# Minibinder interactions with a bacterial methylated-DNA--protein-cysteine methyltransferase

Target sequence: MIGRSIKLSIGDITVWKDDYGIAKITMESGHSSDDSLLLEAQRQLLEYDKGKLKYFELPLSLHGTNFQKKVWNELLNIPWGKTISYSEIANNIGHNKAYRAVGTAVGENPVPIIIPCHRVIRKDGKLGGFALGTLIKYKLLSIENDKYV

Starting 72-residue minibinder: ESPEDRRARREARRLARRLQRLARRIRDPRDRRDIEEAYEFFNGEIDGISGHQLEILIDLLEKQIAKAERYL

Co-folded model of the target and the binder:
């Protein structure tokens, strides 16, 4: 995989691609590929960080179990500025009692931000976990939703 | 712990205490609860983060203080 590092309000991230699309986001710096897909991902992420872009249009290359991919694809349906519960995700994918397993799959999301796992919260209103930590989850929600400002 | 993180953590605690004091002055109970819930979340994060995340926390606390002041 090749990567490009980007300075966002949440800190430095690196976007990684393979031959088929965007495959991973990590919290690291020092990568400078000028690949055209990585440059477009950077443009969209910078616009998102400014509150100017509400959905991503990027090809994704996701590797995981069939269950993980069902969860990750369902996350893509959550609109900017909205949140849903872990149990709602479980229901939408036809596994209405699997909310714990859904939570694990949500946390294993390889492409946070672009696949909006930060938009999944607990039914009691608490944030739950997040791949990049709960403070960063709050920060991402604050970009999208006045409740978190 | 670095000296930079120690200074930032001290500032975060100062801002969190200010936010809590402002919440007590808010008359509308829904607005007060909004700020109290934010206080509880941010105050709980202070000791578990470091580096750039402390800068994020301080920025969010400052925004919450501004929001609380508008509720007065």
């Amino acid at each position: 995989m090749i990567g490009r590092s980007i300075k966002l309000s949440i800190g430095d991230i690196t976007v990684w691609k393979d031959d088929y699309g965007i495959a991973k986001i990590t919290m690291e710096s020092g990568h400078s590929s000028d690949d055209s897909l990585l440059l477009e991902a950077q443009r969209q992420l910078l616009e998102y960080d400014k509150g100017k872009l509400k959905y991503f249009e990027l090809p994704l290359s996701l590797h995981g179990t069939n269950f993980q991919k069902k969860v990750w694809n369902e996350l893509l349906n959550i609109p900017w500025g909205k949140t849903i519960s872990y149990s709602e995700i479980a229901n939408n994918i036809g596994h209405n009692k699997a909310y714990r397993a859904v939570g694990t799959a949500v946390g294993e999301n390889p492409v946070p931000i672009i696949i909006p796992c930060h938009r999944v919260i607990r039914k009691d209103g608490k944030l739950g976990g997040f791949a990049l930590g709960t403070l960063i989850k709050y920060k991402l929600l604050s970009i999208e939703n006045d409740k978190y400002v | 712990e670095s000296p930079e993180d120690r200074r930032a953590r001290r500032e975060a605690r100062r801002l969190a205490r200010r936010l809590q004091r402002l919440a007590r002055r808010i008359r509308d109970p829904r607005d007060r609860r909004d700020i109290e819930e934010a206080y509880e979340f941010f105050n709980g994060e202070i000791d578990g983060i470091s580096g750039h995340q402390l800068e994020i926390l301080i920025d969010l606390l400052e925004k919450q203080i501004a929001k609380a002041e508008r509720y007065l």

All structures and binding effects described here are model predictions, and experiments could show something different.

## The helix 2 and helix 3 contact face

The first design puts leucine in place of both Phe42 and His52 of the binder, and phenylalanine in place of Gln64. Phe42 lies against target Leu135 and Tyr138, His52 hydrogen-bonds to the target backbone at Ser9 and Gly11, and Gln64 does so at Val149. Predicted affinity decreases relative to the starting sequence, which remains the reference for comparison. Phe64 meets target Tyr138, Tyr148 and Val149, but Leu42 only grazes Leu135, and Leu52 touches Gly11 without hydrogen bonding. These losses may outweigh the added aromatic contact.

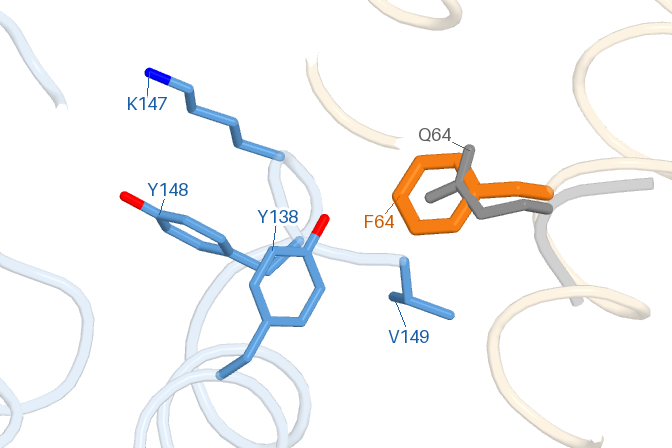
Phenylalanine (orange, new) in place of Gln64 (gray, old), with target Tyr138, Lys147, Tyr148 and Val149 in blue. Only one of the repeated predictions is pictured each time, with dashes for its possible hydrogen bonds; the discussion ignores those that don't recur across predictions.

The next design has phenylalanine in place of Leu60, a helix 3 residue resting on target Tyr138 and Lys139. Predicted binding is much weaker. No reliable bound arrangement emerges, so the cause is uncertain; the larger ring may be hard to accommodate in this sequence.

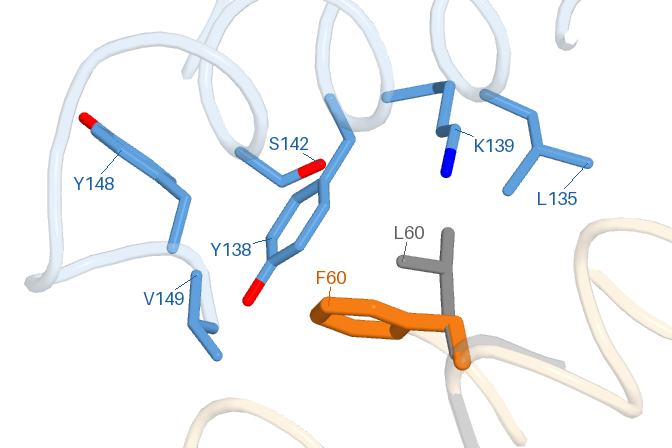
Phenylalanine in place of Leu60, overlaid on the reference pose near target Tyr138, Lys139 and Ser142.

Tryptophan in place of Leu60 comes with isoleucine in place of Leu57, which touches target Leu135, and proline in place of Asp59, which forms a salt bridge with target Lys139. The result is a large predicted loss, and the binder cannot be placed with confidence. Proline removes the charge and tends to disrupt helices, but the other replacements may also contribute.

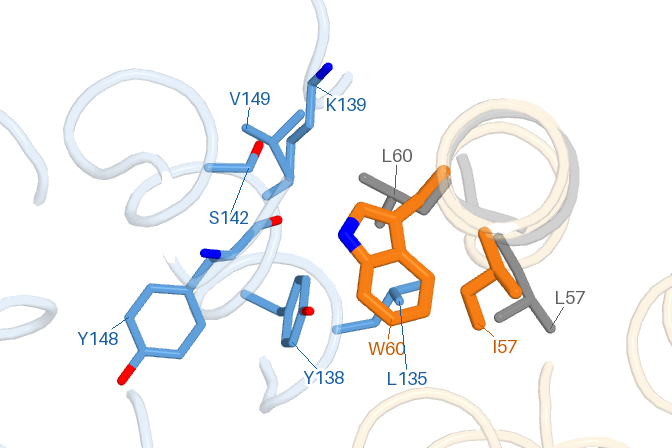
Tryptophan in place of Leu60 and isoleucine in place of Leu57, overlaid on the reference pose near target Leu135 and Tyr138.

Tyrosine in place of Leu60, at the same contact with target Tyr138 and Lys139, ranks far worse. The binding geometry is again unresolved. Like phenylalanine, this ring seems poorly tolerated with the rest of the starting sequence.

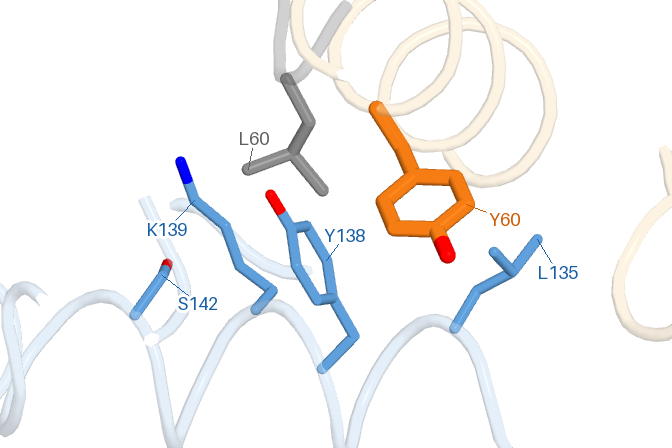
Tyrosine in place of Leu60, with target Leu135, Tyr138, Lys139 and Ser142.

Another design combines leucine in place of Phe42, tyrosine in place of Gln64 and leucine in place of Tyr71. Phe42 covers target Leu135 and Tyr138, Gln64 bonds to the Val149 backbone, and Tyr71 has no lasting contact. Predicted affinity decreases. Tyr64 hydrogen-bonds to target Tyr138 and the backbone from Lys147 to Val149, yet Leu42 hardly reaches Leu135 and Leu71 stays unengaged. Leu42 is shared with the first design, which suggests, without proving, that losing this ring is costly.

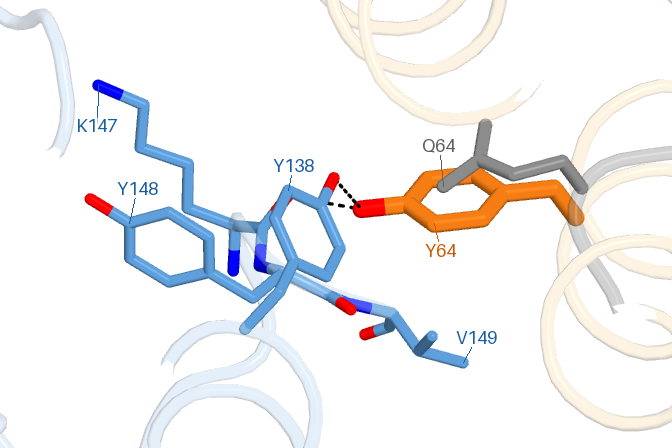
Tyrosine in place of Gln64, with target Tyr138, Lys147, Tyr148 and Val149.

## Around target Thr134, Leu135 and Ile136

On helix 2, one design has glutamine in place of Glu45, which hydrogen-bonds to target Thr134. Predicted binding is stronger, and this design becomes the reference. Gln45 keeps the bond, while binder Phe41 loses contact with target Leu135 and binder Lys67 loses its bond to the Val149 backbone. The contacts do not explain the gain, though a neutral amide may be easier than a charged carboxylate to bury beside this largely nonpolar patch.

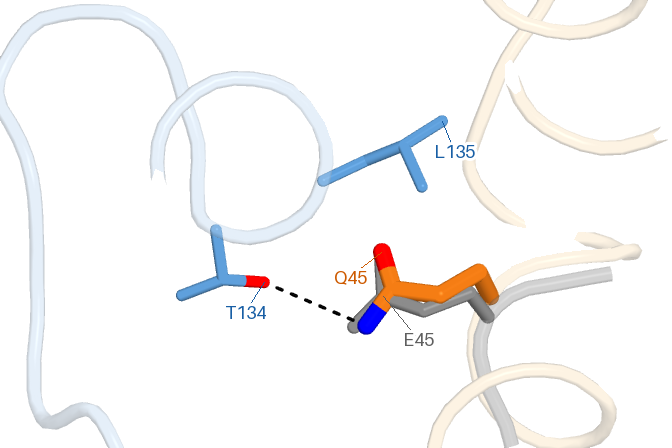
Glutamine in place of Glu45, with target Thr134 and Leu135.

Asparagine in place of Gln53 shortens a helix 3 side chain that leans on target Ile136. This brings a predicted loss. Asn53 only brushes target Leu135 and Ile136, so glutamine's extra methylene probably supplies useful reach.

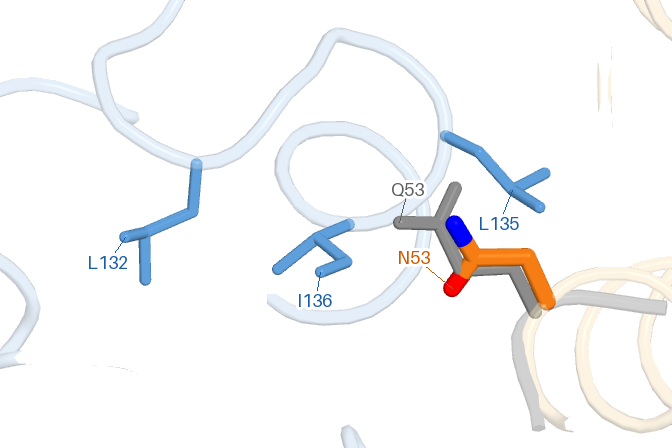
Asparagine in place of Gln53, with target Leu132, Leu135 and Ile136.

The following design has histidine in place of Phe41, leucine in place of Ile56 and alanine in place of Leu57. Phe41 contacts target Leu127, Thr134 and Tyr138; Ile56 contacts Ile10, Leu135 and Lys139; Leu57 contacts Leu135. Predicted affinity decreases sharply, with no dependable model of the complex. A more polar ring, altered branching and a shorter side chain could each impair the hydrophobic fit.

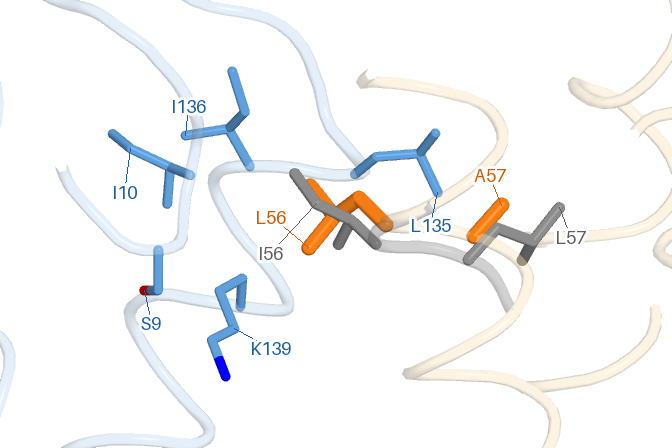
Leucine in place of Ile56 and alanine in place of Leu57, with target Ile10, Leu135, Ile136 and Lys139.

## Helix 3 beside target Tyr138

Phenylalanine in place of Leu60 now accompanies tryptophan in place of Gln64 and asparagine in place of Asp28, a loop residue without steady target contact. In the reference, Leu60 touches target Tyr138, and Gln64 hydrogen-bonds to Tyr138 and the Val149 backbone. Predicted affinity increases, and all three replacements join Gln45 in the new reference.

Phe60 spans target Tyr138, Lys139 and Ser142, Trp64 keeps the bond to Tyr138, and Asn28 remains unengaged. Binder Phe41 regains target Leu135, while the His52 bond to target Gly11, the Ile56 contact with Lys139 and the firm Leu57 contact with Leu135 are lost. Broader coverage around Tyr138 may help, but no replacement can be credited individually. Because Phe60 alone gives a large predicted loss in the starting sequence, its effect appears to depend on Gln45, Trp64, Asn28 or some combination.

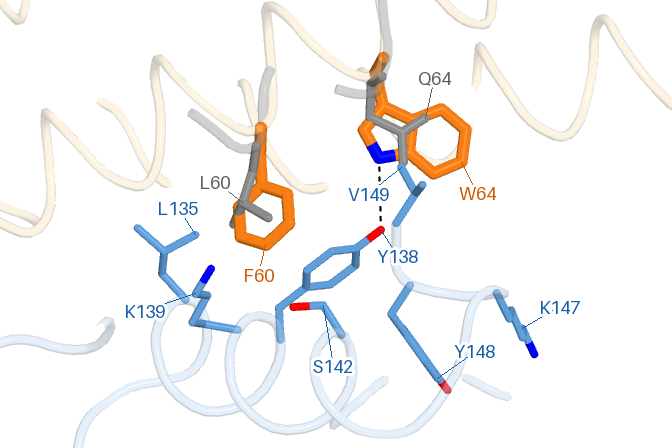
Phenylalanine in place of Leu60 and tryptophan in place of Gln64, with target Tyr138, Lys139, Ser142 and Val149.

Tryptophan in place of Phe60 enlarges the ring lying across target Tyr138, Lys139 and Ser142. The design ranks far worse, and its position on the target is uncertain. The indole may exceed the available space even in a sequence that accepts phenylalanine.

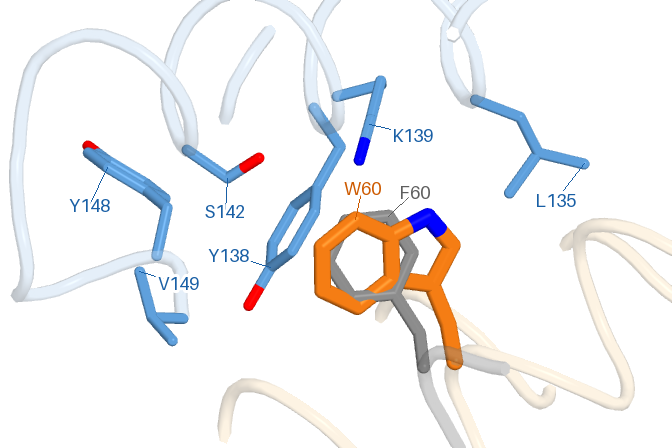
Tryptophan in place of Phe60, with target Tyr138, Lys139 and Ser142.

## The Leu135 contact and the binder's outer surface

Tryptophan in place of Ile49 alters a loop residue that only skims target Leu135. A large predicted loss follows, without a trustworthy docked structure. A light contact need not mean spare room: the bulky ring may crowd the target or distort the loop between helices 2 and 3.

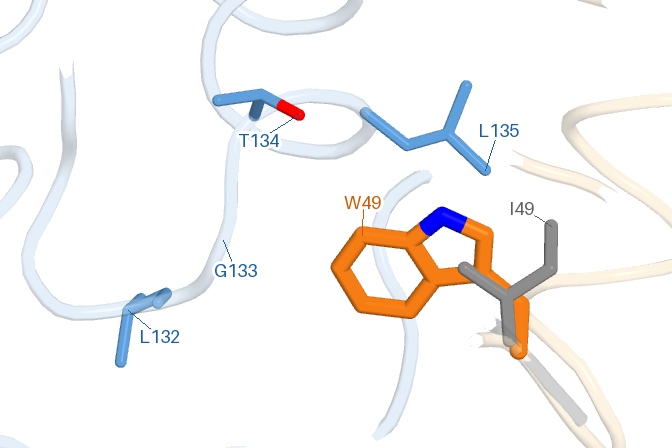
Tryptophan in place of Ile49, with target Leu132, Gly133, Thr134 and Leu135.

The next design uses glutamate in place of Asp34 and aspartate in place of Glu40 on helix 2, with arginine in place of Glu69 on helix 3. None of the original residues touches the target consistently. Predicted binding is weaker. The new side chains make no steady contacts either, so the interface offers no explanation; altered charge or helix stability is possible.

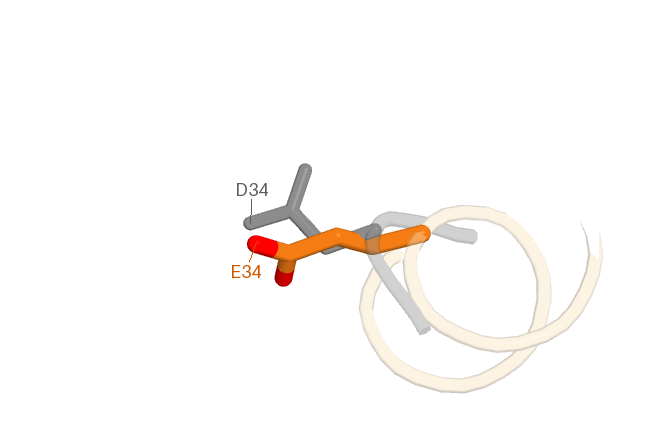
Glutamate in place of Asp34, with no target residue close enough to draw.

With arginine in place of Leu57, which now makes only marginal contact with target Leu135, predicted affinity decreases greatly. No bound arrangement is well supported. A charge beside this nonpolar surface is probably unfavorable, and leucine may also support the binder's own core.

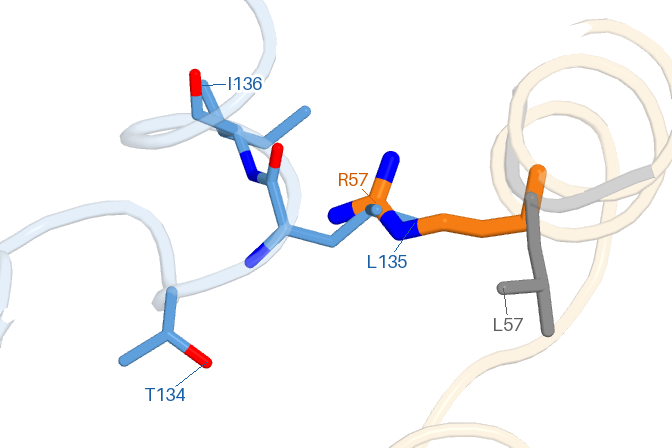
Arginine in place of Leu57, overlaid on the reference pose near target Thr134, Leu135 and Ile136.

Glutamate in place of Arg18 on helix 1 is paired with aspartate in place of Glu40 and glutamine in place of Glu62, all at positions lacking stable target contact. Predicted binding is essentially unchanged, and the reference is retained. The new residues also stay clear of the target. Since Asp40 is tolerated here, the earlier loss more likely involves Glu34 or Arg69.

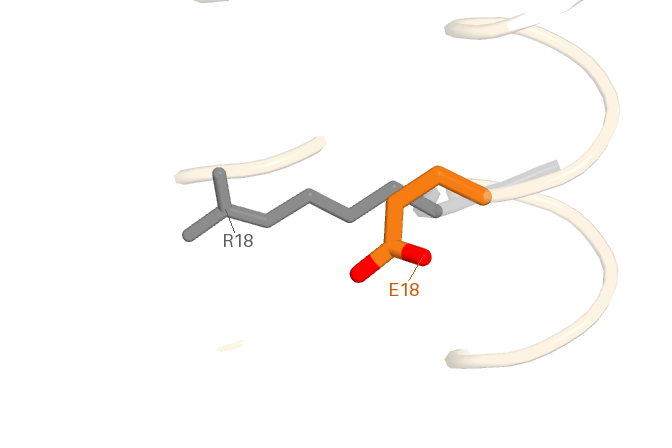
Glutamate in place of Arg18, with no target residue within drawing range.

## Side chains around target Leu135 and Tyr138

One design brings together leucine in place of Phe42, arginine in place of Leu57 and leucine in place of Trp64. Phe42 sits on target Leu135 and Tyr138, Leu57 grazes Leu135, and Trp64 hydrogen-bonds to Tyr138. It ranks far worse and yields no credible complex. Arg57 alone causes a large predicted loss, so the cost of removing the rings cannot be judged.

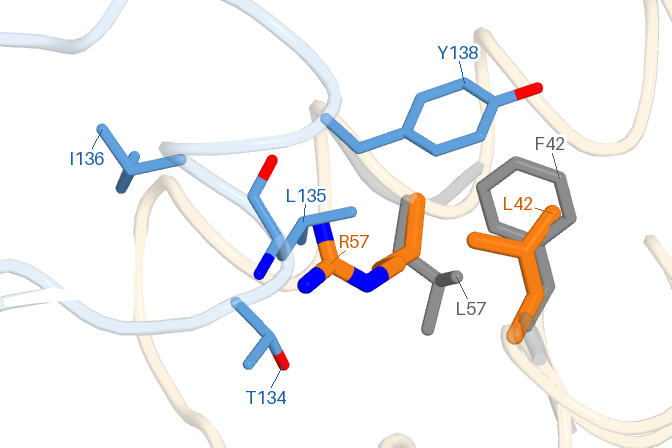
Leucine in place of Phe42 and arginine in place of Leu57, overlaid on the reference pose near target Leu135 and Tyr138.

Methionine in place of Phe41 changes the helix 2 residue that bridges target Leu127, Thr134, Leu135 and Tyr138. Predicted binding is much weaker. Met41 retains only Thr134 and Tyr138, and binder Gln45 loses its bond to Thr134, although binder Leu57 regains Leu135. A flexible chain apparently cannot substitute for the broad, rigid ring.

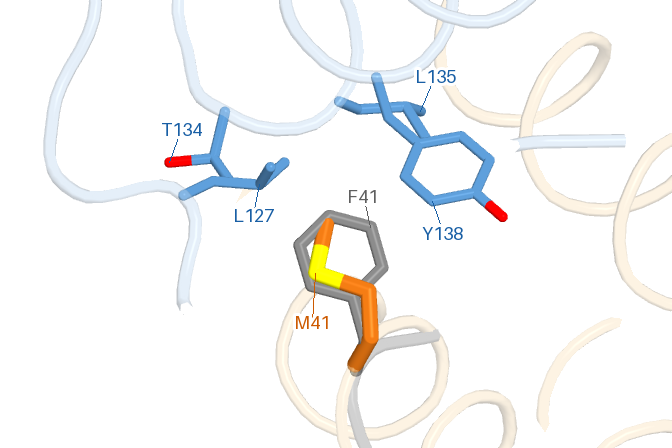
Methionine in place of Phe41, with target Leu127, Thr134, Leu135 and Tyr138.

Valine in place of Ile49, arginine in place of Phe60 and aspartate in place of Lys63 form the next design. Ile49 skims target Leu135, Phe60 covers Tyr138, Lys139 and Ser142, and Lys63 has no persistent contact. The predicted loss is large, and the binding mode is undetermined. Arg60 would put positive charge near target Lys139, a plausible cause that is not tested separately.

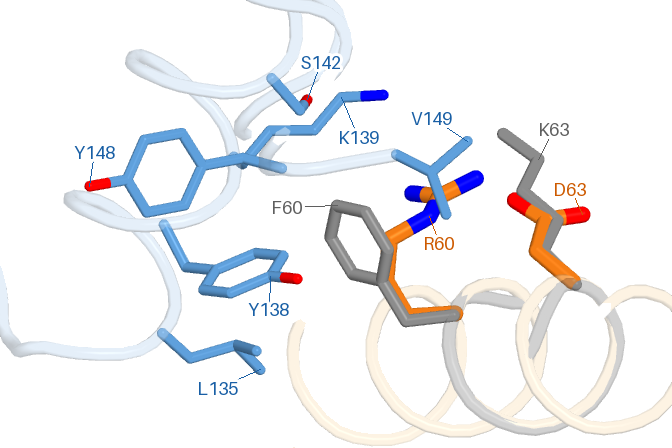
Arginine in place of Phe60 and aspartate in place of Lys63, overlaid on the reference pose near target Tyr138, Lys139 and Ser142.

Another design has methionine in place of Phe42 and tyrosine in place of both Leu57 and Trp64. The original residues respectively cover target Leu135 and Tyr138, lightly touch Leu135, and hydrogen-bond to Tyr138. Predicted affinity decreases steeply, with no reliable placement. Lost aromatic contact at 42 or crowding at 57 could be responsible, and the effect of Tyr64 is unresolved.

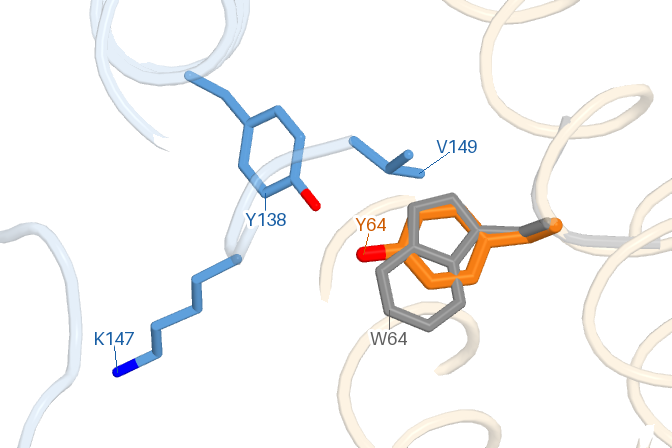
Tyrosine in place of Trp64, overlaid on the reference pose near target Tyr138, Lys147 and Val149.

Valine in place of Ile56 trims a helix 3 side chain that reaches target Ile10 and Leu135. This design ranks worse. Val56 touches Leu135 and Lys139 but not Ile10, which binder His52 now contacts, and binder Phe41 loses Leu135. Isoleucine's extra carbon probably helps fill the space between these hydrophobic target residues.

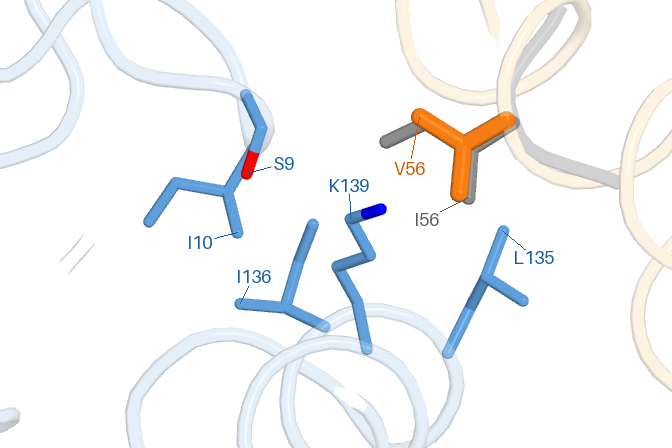
Valine in place of Ile56, with target Ile10, Leu135 and Lys139.

## What the predictions favor at this interface

The best design carries Asn28, Gln45, Phe60 and Trp64. It ranks far better than the starting sequence, and its interface is modelled with confidence.

Final sequence: ESPEDRRARREARRLARRLQRLARRIRNPRDRRDIEEAYEFFNGQIDGISGHQLEILIDFLEKWIAKAERYL

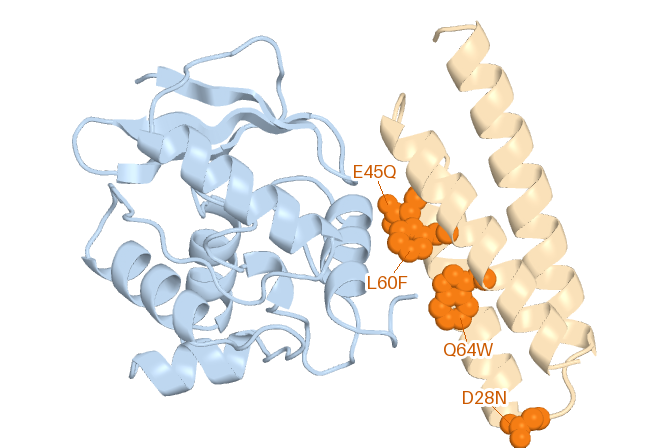
The final complex, with the target in pale blue, the binder in pale orange and side chains that differ from the start as orange spheres.

The predictions favor hydrophobic coverage of target Leu135 and Tyr138. On binder helix 2, this means phenylalanine at 41 and probably at 42, with neutral Gln45 bonding to target Thr134. On helix 3, Gln53 and Ile56 are preferred over shorter counterparts, reaching target Ile136 and Ile10 respectively, while His52 bonds to the Ser9 backbone. Phe60 and Trp64 both engage target Tyr138, but are supported only together, alongside Asn28 and Gln45.

The predictions argue against tryptophan at binder position 49 or 60, arginine at 57, methionine at 41 and, in the starting sequence, a lone phenylalanine or tyrosine at 60. Ile49 and Leu57 appear worth keeping despite their faint contacts, and even replacements away from the target can weaken predicted binding.